A methionine on one of the target's helices, met by both the first and third helices of the binder, stands out at this largely hydrophobic site. The target is a bacterial transcriptional regulator, possibly just one domain of it, and the binder is a three-helix miniprotein of 63 residues.

Target sequence: MLVRPRCFFMLDSLITSKTRLRLLVKFFINADNHSHLRGLAEEFGESTNAIRKELNNLSEAGYLQKASEKNRISYSANTRHPLFFSLQDIIRKYIGLDTLVEEVLNRMGDVESVILTGDYANGLDTGTIDVSIKGNALNEEYLDILGKRIQEMIDRKVNFTVLGDNSQSGIILYNKAAE

Starting binder: QPPSKMAIVRLIIFLAALIAAADDDDLSDSQKRRKYESLKRIFIREGGTEEDGEEQIEKIAAQ

Folding the sequences together gives this model.
Amino acid sequence: MLVRPRCFFMLDSLITSKTRLRLLVKFFINADNHSHLRGLAEEFGESTNAIRKELNNLSEAGYLQKASEKNRISYSANTRHPLFFSLQDIIRKYIGLDTLVEEVLNRMGDVESVILTGDYANGLDTGTIDVSIKGNALNEEYLDILGKRIQEMIDRKVNFTVLGDNSQSGIILYNKAAE
Amino acid sequence: QPPSKMAIVRLIIFLAALIAAADDDDLSDSQKRRKYESLKRIFIREGGTEEDGEEQIEKIAAQ
Repeated sequence: MLVRPRCFFMLDSLITSKTRLRLLVKFFINADNHSHLRGLAEEFGESTNAIRKELNNLSEAGYLQKASEKNRISYSANTRHPLFFSLQDIIRKYIGLDTLVEEVLNRMGDVESVILTGDYANGLDTGTIDVSIKGNALNEEYLDILGKRIQEMIDRKVNFTVLGDNSQSGIILYNKAAE
Repeated sequence: QPPSKMAIVRLIIFLAALIAAADDDDLSDSQKRRKYESLKRIFIREGGTEEDGEEQIEKIAAQ
């Protein structure tokens, strides 16, 4: 599975090396992930020289640890790094909802973006979940079904709002244009 | 690190993903069960709890 976040948080504006960003995602989304140079180069579609440079940088800064595994060096996140939990939290926010959202989107139509707004976007569990959707040929019947099923299972109302061309503040759950 | 506003959001999105899988007419009951477990593993990996994951799967499977 390729980890290509579509989240609006745009972590790549903070970490300008795409190789470094991919490595951080790979190792910090799940600290149990282990990999070696050749496997990473194949997975990312990049040269071993580019991957080696960034592995060395992250290892020297203490973010990654090395282990000898037969005839290869295995890399993993250094969970003892003082910034480990902060970086993991950032990475998880960057991509953490992406995979689950894709499962939902398969039934919604031609979705351009999904934004959580209102109280839930501010971390308040007040009972009404406000979601804004931008897209074409949206499956509004399924949105209604989904909202009713959620209300039945956890007693929370879901309000879907279809956006025009306006922007909306909130937690971006999906953004197709991020590609 | 503290539980964030993302904890409830993550739970809601996980539930929506389970509902989408349960409503997929192309999946057999056994395929749906495997899908629920796969989604739970992703949910837990992204910071969800095992207890919440099991609870929602039990609810969706009971329907």

Structures and outcomes here are computed, not measured, with each effect reflecting how a predictive model rates the interface. Every trial makes one swap in the incumbent, the best binder so far, and is compared with it.

Trial 1 is I12A, in binder helix 1, where the isoleucine rests against the target's Y120 and I129. The swap is computed to be favorable and is carried forward. Alanine only grazes target I129, I150 and I154, and the binder shifts: its V9 reaches Y120, its L11 meets I154, and its D23 hydrogen-bonds to Y142, while its K5 lets go of A121 and I171. Removing bulk may let the whole helix settle into a better position.

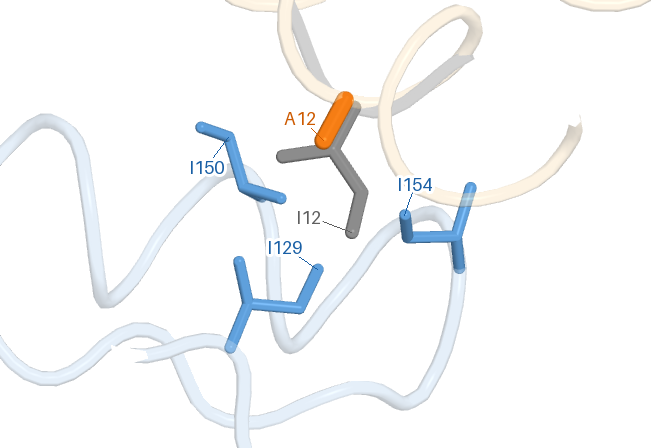
I12A near target I129, I150 and I154, with the old binder laid onto the new pose, the old side chain gray, the new one orange and target residues blue. Dashes in these pictures mark polar contacts in a single prediction; some don't hold up in repeat predictions, and the text doesn't count them.

Trial 2 makes V9I in helix 1, lengthening a valine that lies against target L116 and Y120. The variant is predicted to bind far worse. It cannot be placed on the target reliably, so no contacts are available to explain the loss.

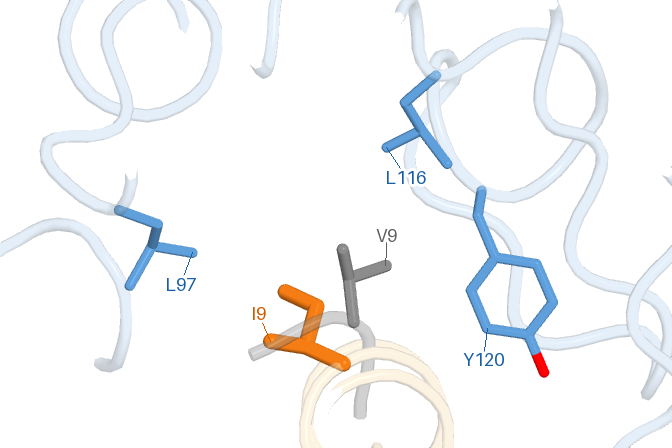
V9I laid onto the earlier pose, beside target L97, L116 and Y120.

Trial 3, V9Y, puts an aromatic ring in place of the same valine on target L116 and Y120. It scores far below the incumbent. No dependable binding arrangement emerges; the ring may be too large for this spot, though no contacts confirm that.

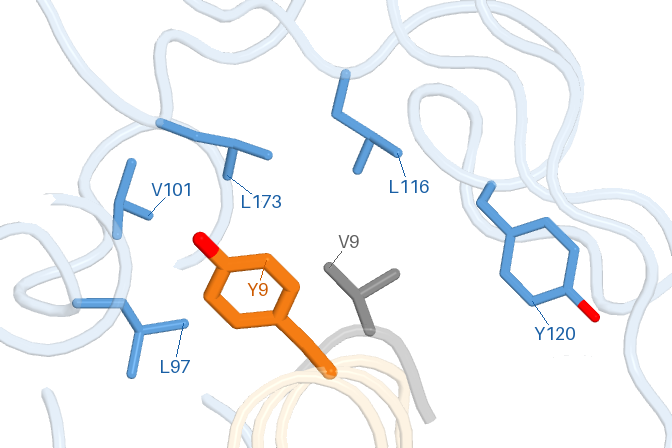
V9Y overlaid on the earlier pose, with target L97, V101, L116, Y120 and L173.

Trial 4 is I42K, in helix 2, where the isoleucine leans on target T99 and L100. The swap is predicted to impair binding severely, and the binder's placement becomes uncertain. A plausible cause is the cost of bringing a charge into a mostly nonpolar contact.

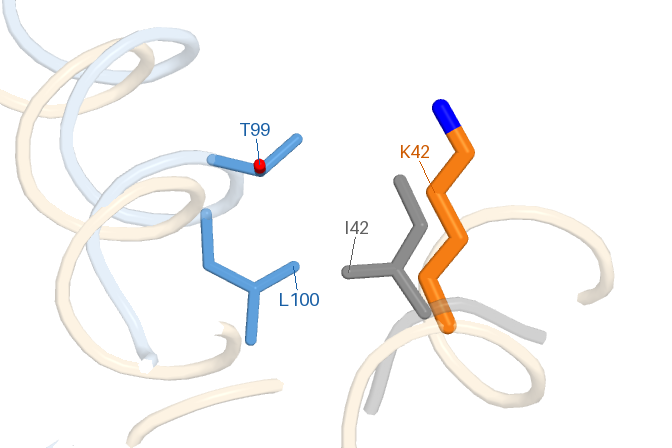
I42K laid onto the earlier pose, next to target T99 and L100.

Trial 5, A17Y, enlarges a helix 1 alanine that only brushes target L100, E103 and V104. This is computed to be strongly unfavorable. The model finds no convincing complex, perhaps because the gap beside the alanine is too shallow for a ring.

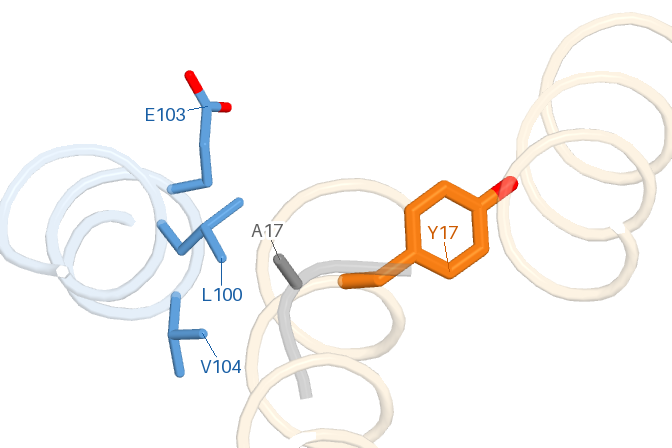
A17Y overlaid on the earlier pose, facing target L100, E103 and V104.

Trial 6 makes K5P near the start of helix 1, where the lysine lies along the target loop of G123, L124 and D125. The variant is predicted to bind far better and becomes the incumbent. Proline keeps those loop contacts and adds target Y120. Its rigid ring is generally well tolerated in a helix's first turn, and may steady this end while offering the tyrosine a compact nonpolar surface.

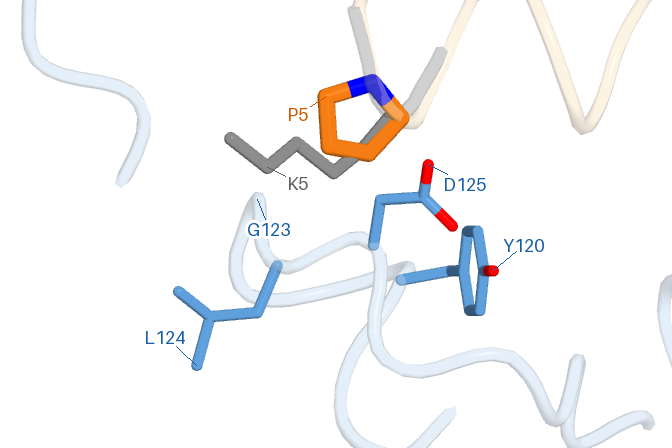
K5P with target Y120, G123, L124 and D125, the old binder laid onto the new pose.

Trial 7 is L15T, at a helix 1 leucine touching target I150, I154 and the prominent methionine, M153. It scores above the incumbent and is kept alongside I12A and K5P. Threonine holds the same partners, while binder A16 gains contact with I150 and binder I19 with both I150 and M153. The shorter side chain probably lets its neighbors draw closer to this target helix.

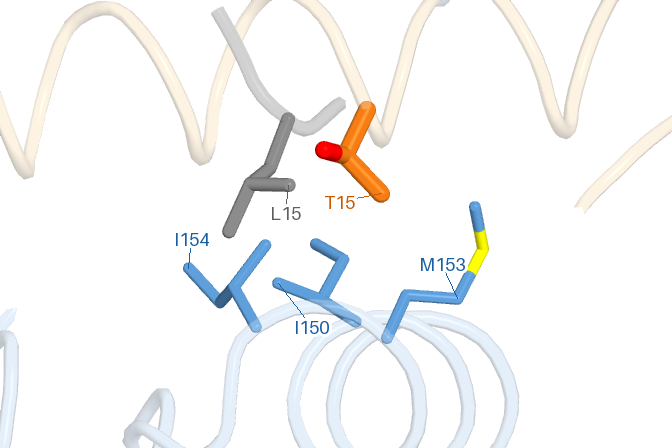
L15T against target I150, M153 and I154.

Trial 8, L11P, replaces a helix 1 leucine that sits on target I154. The swap is computed to be highly unfavorable. Proline makes no lasting target contact, and binder P5 leaves the G123 to D125 loop for target I171 as binder M6 meets target L173. This far into a helix, proline removes a backbone hydrogen bond and likely distorts the segment.

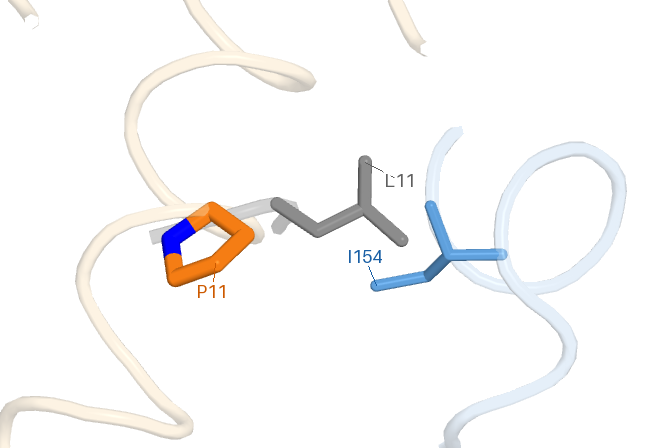
L11P beside target I154.

Trial 9 reverses a charge in helix 2 with R45E, where the arginine just skims target F8. Predicted binding is essentially unchanged, and the incumbent stays. Glutamate has only a glancing contact with target I29, suggesting that neither charge contributes much at this peripheral position.

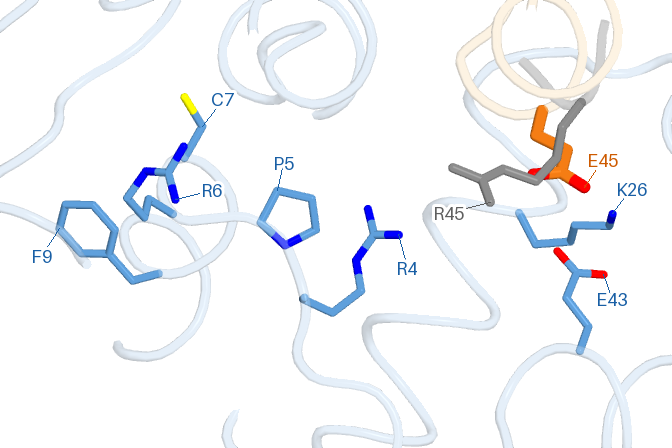
R45E with the target's R4, P5, R6, C7, F9, K26 and E43.

Trial 10 is Q56A, trimming a helix 3 glutamine that rests on target M153. The variant scores about level with the incumbent and is not adopted. Alanine scarcely reaches M153, and binder T15 loses touch with target I154. Both contacts appear dispensable in this setting.

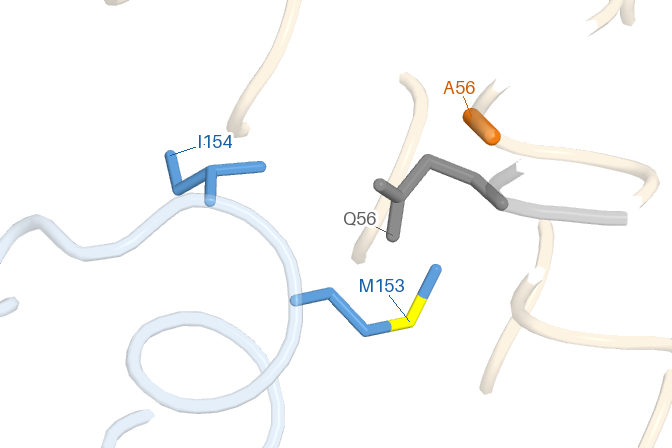
Q56A near target M153 and I154.

Trial 11 makes I60M, also in helix 3, at an isoleucine that contacts target M153. The swap is computed to be roughly neutral, so isoleucine stays. The new side chain still meets M153, although binder Q63 loses its hydrogen bond to target R149. Either hydrophobic residue seems able to cover this surface.

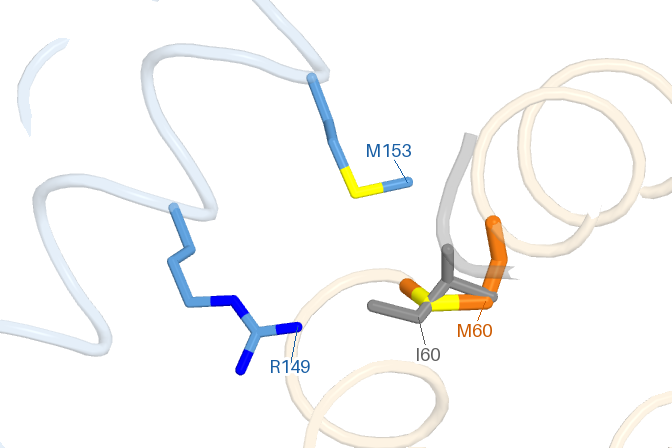
I60M alongside target R149 and M153.

Trial 12, I13W, enlarges a helix 1 residue nestled among target L97, L100, V101 and L173. The variant is predicted to bind about as well as the incumbent and is set aside. Tryptophan keeps V101 and L173 but trades the others for target V104, M108, V114 and F160. Binder F14 and A20 gain contact with target L100 and R107, respectively, while binder E46 comes near the similarly charged target D98. The hydrophobic pocket appears roomy, and that repulsion may offset any benefit from filling it.

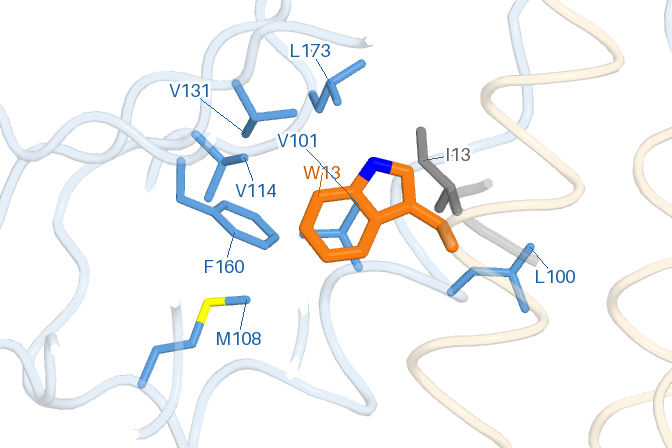
I13W among target L100, V101, M108, V114, V131, F160 and L173.

Trial 13 is I19W, at a helix 1 isoleucine fitted against target L146, R149, I150 and M153. This swap is predicted to impair binding. Tryptophan retains L146 and R149 but leaves I150 and M153 for target Y142 and I145. Binder T15 loses target I150 and I154, and the salt bridge from binder D23 moves from target R149 to R107. The ring seems to pry the binder away from the patch around I150.

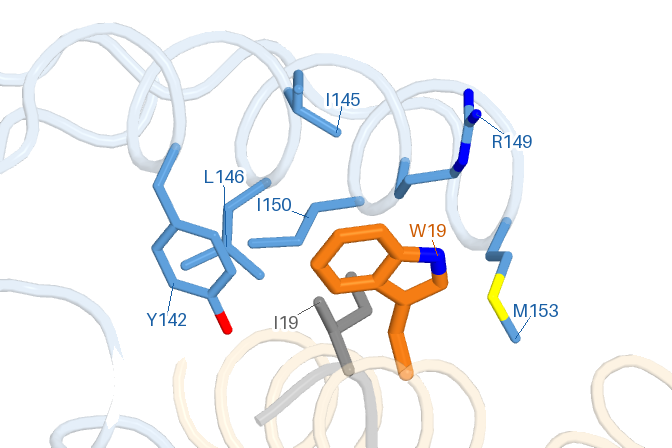
I19W with target Y142, I145, L146, R149, I150 and M153.

Trial 14 repeats V9I, now in a binder carrying K5P and L15T, with the valine still on target L116 and Y120. This time it scores on a par with the incumbent, which is retained. Isoleucine keeps both partners and adds target I129. The contrast with trial 2 suggests that tolerance here depends on the rest of the binder, perhaps on how securely helix 1 is seated.

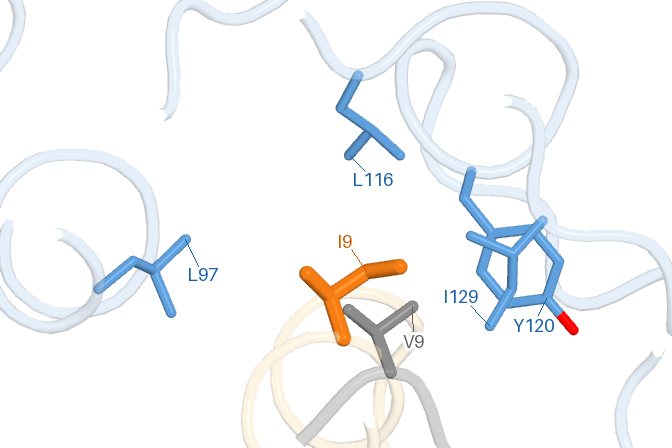
V9I near target L97, L116, Y120 and I129.

Trial 15 makes A16L in helix 1, where the alanine sits between target V104, L146 and I150. The variant is predicted to bind worse. Leucine touches the same residues, but binder Q56 and K59 no longer press against target M153, even as binder D23 gains a hydrogen bond to target Y142. The added bulk may act as a wedge that eases helix 3 away.

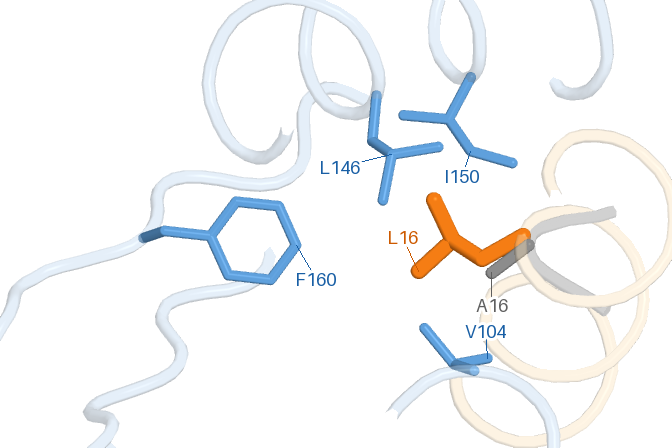
A16L amid target V104, L146, I150 and F160.

Trial 16, I8L, changes the branching of a helix 1 residue lying against target Y120, D125 and R156. Computed binding hardly moves, and the swap is not kept. Leucine has the same partners, while binder E46 slides from target G96 to L97. Nonpolar bulk may matter more here than exact shape.

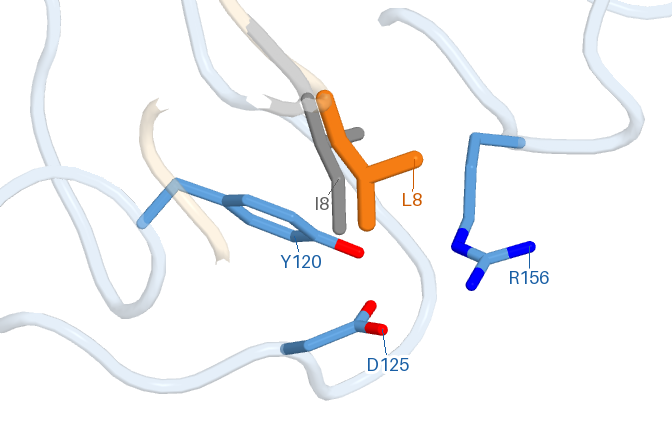
I8L with target Y120, D125 and R156, the old binder laid onto the new pose.

Trial 17 is V9W, replacing the helix 1 valine that spans target L116 and Y120. It scores below the incumbent. Tryptophan holds on to L116 and reaches target L173 but gives up Y120. Together with V9Y, this suggests that large aromatics fit the position poorly.

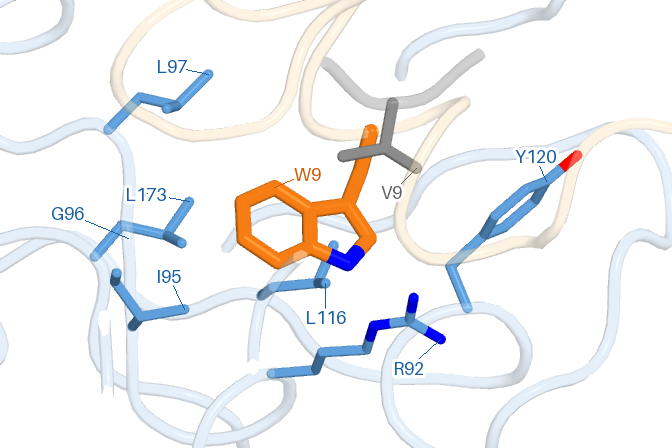
V9W with target R92, I95, G96, L97, L116, Y120 and L173.

The best design of the series carries K5P, I12A and L15T. It is predicted to bind far better than the starting binder, and its interface is modelled with confidence.

Final binder: QPPSPMAIVRLAIFTAALIAAADDDDLSDSQKRRKYESLKRIFIREGGTEEDGEEQIEKIAAQ

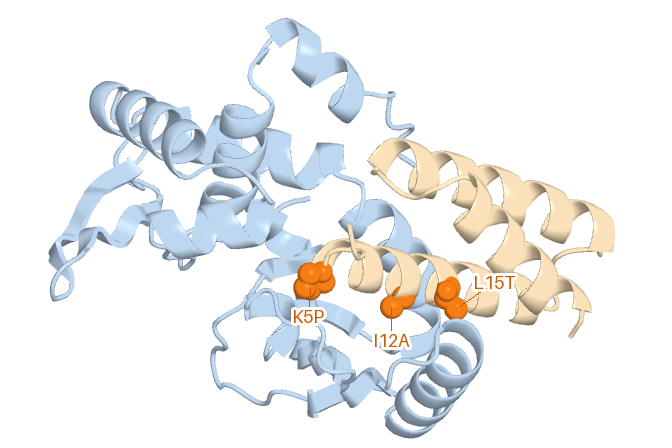
The whole final complex, with the target pale blue, the binder pale orange and the side chains that differ from the start as orange spheres.

For this target, the predictions favor a closely seated helix 1 with compact, mostly nonpolar side chains. At one end, they favor proline at binder position 5 against target Y120 and the adjoining loop, isoleucine or leucine at 8, and valine at 9, where isoleucine is tolerated only in the later background. Along the target helix bearing I150, M153 and I154, the preferred binder residues are leucine at 11, alanine at 12 and 16, threonine at 15 and isoleucine at 19. Binder position 13 faces a hydrophobic pocket that accepts isoleucine or tryptophan about equally.

Around this core, the modelled interface keeps hydrophobic binder I42 on target T99 and L100. Salt bridges join binder D23 to target R149 and binder K35 to target E103, though no swap tests them directly. Helix 3 covers target M153 and allows some variation at binder positions 56 and 60, while the charge at 45 seems to matter little.

The predictions argue against aromatic rings at binder positions 9, 17 and 19, leucine's bulk at 16, lysine at 42 and proline within the helix at 11. At this site, they tend to reward side chains that leave their neighbors room to reach the target.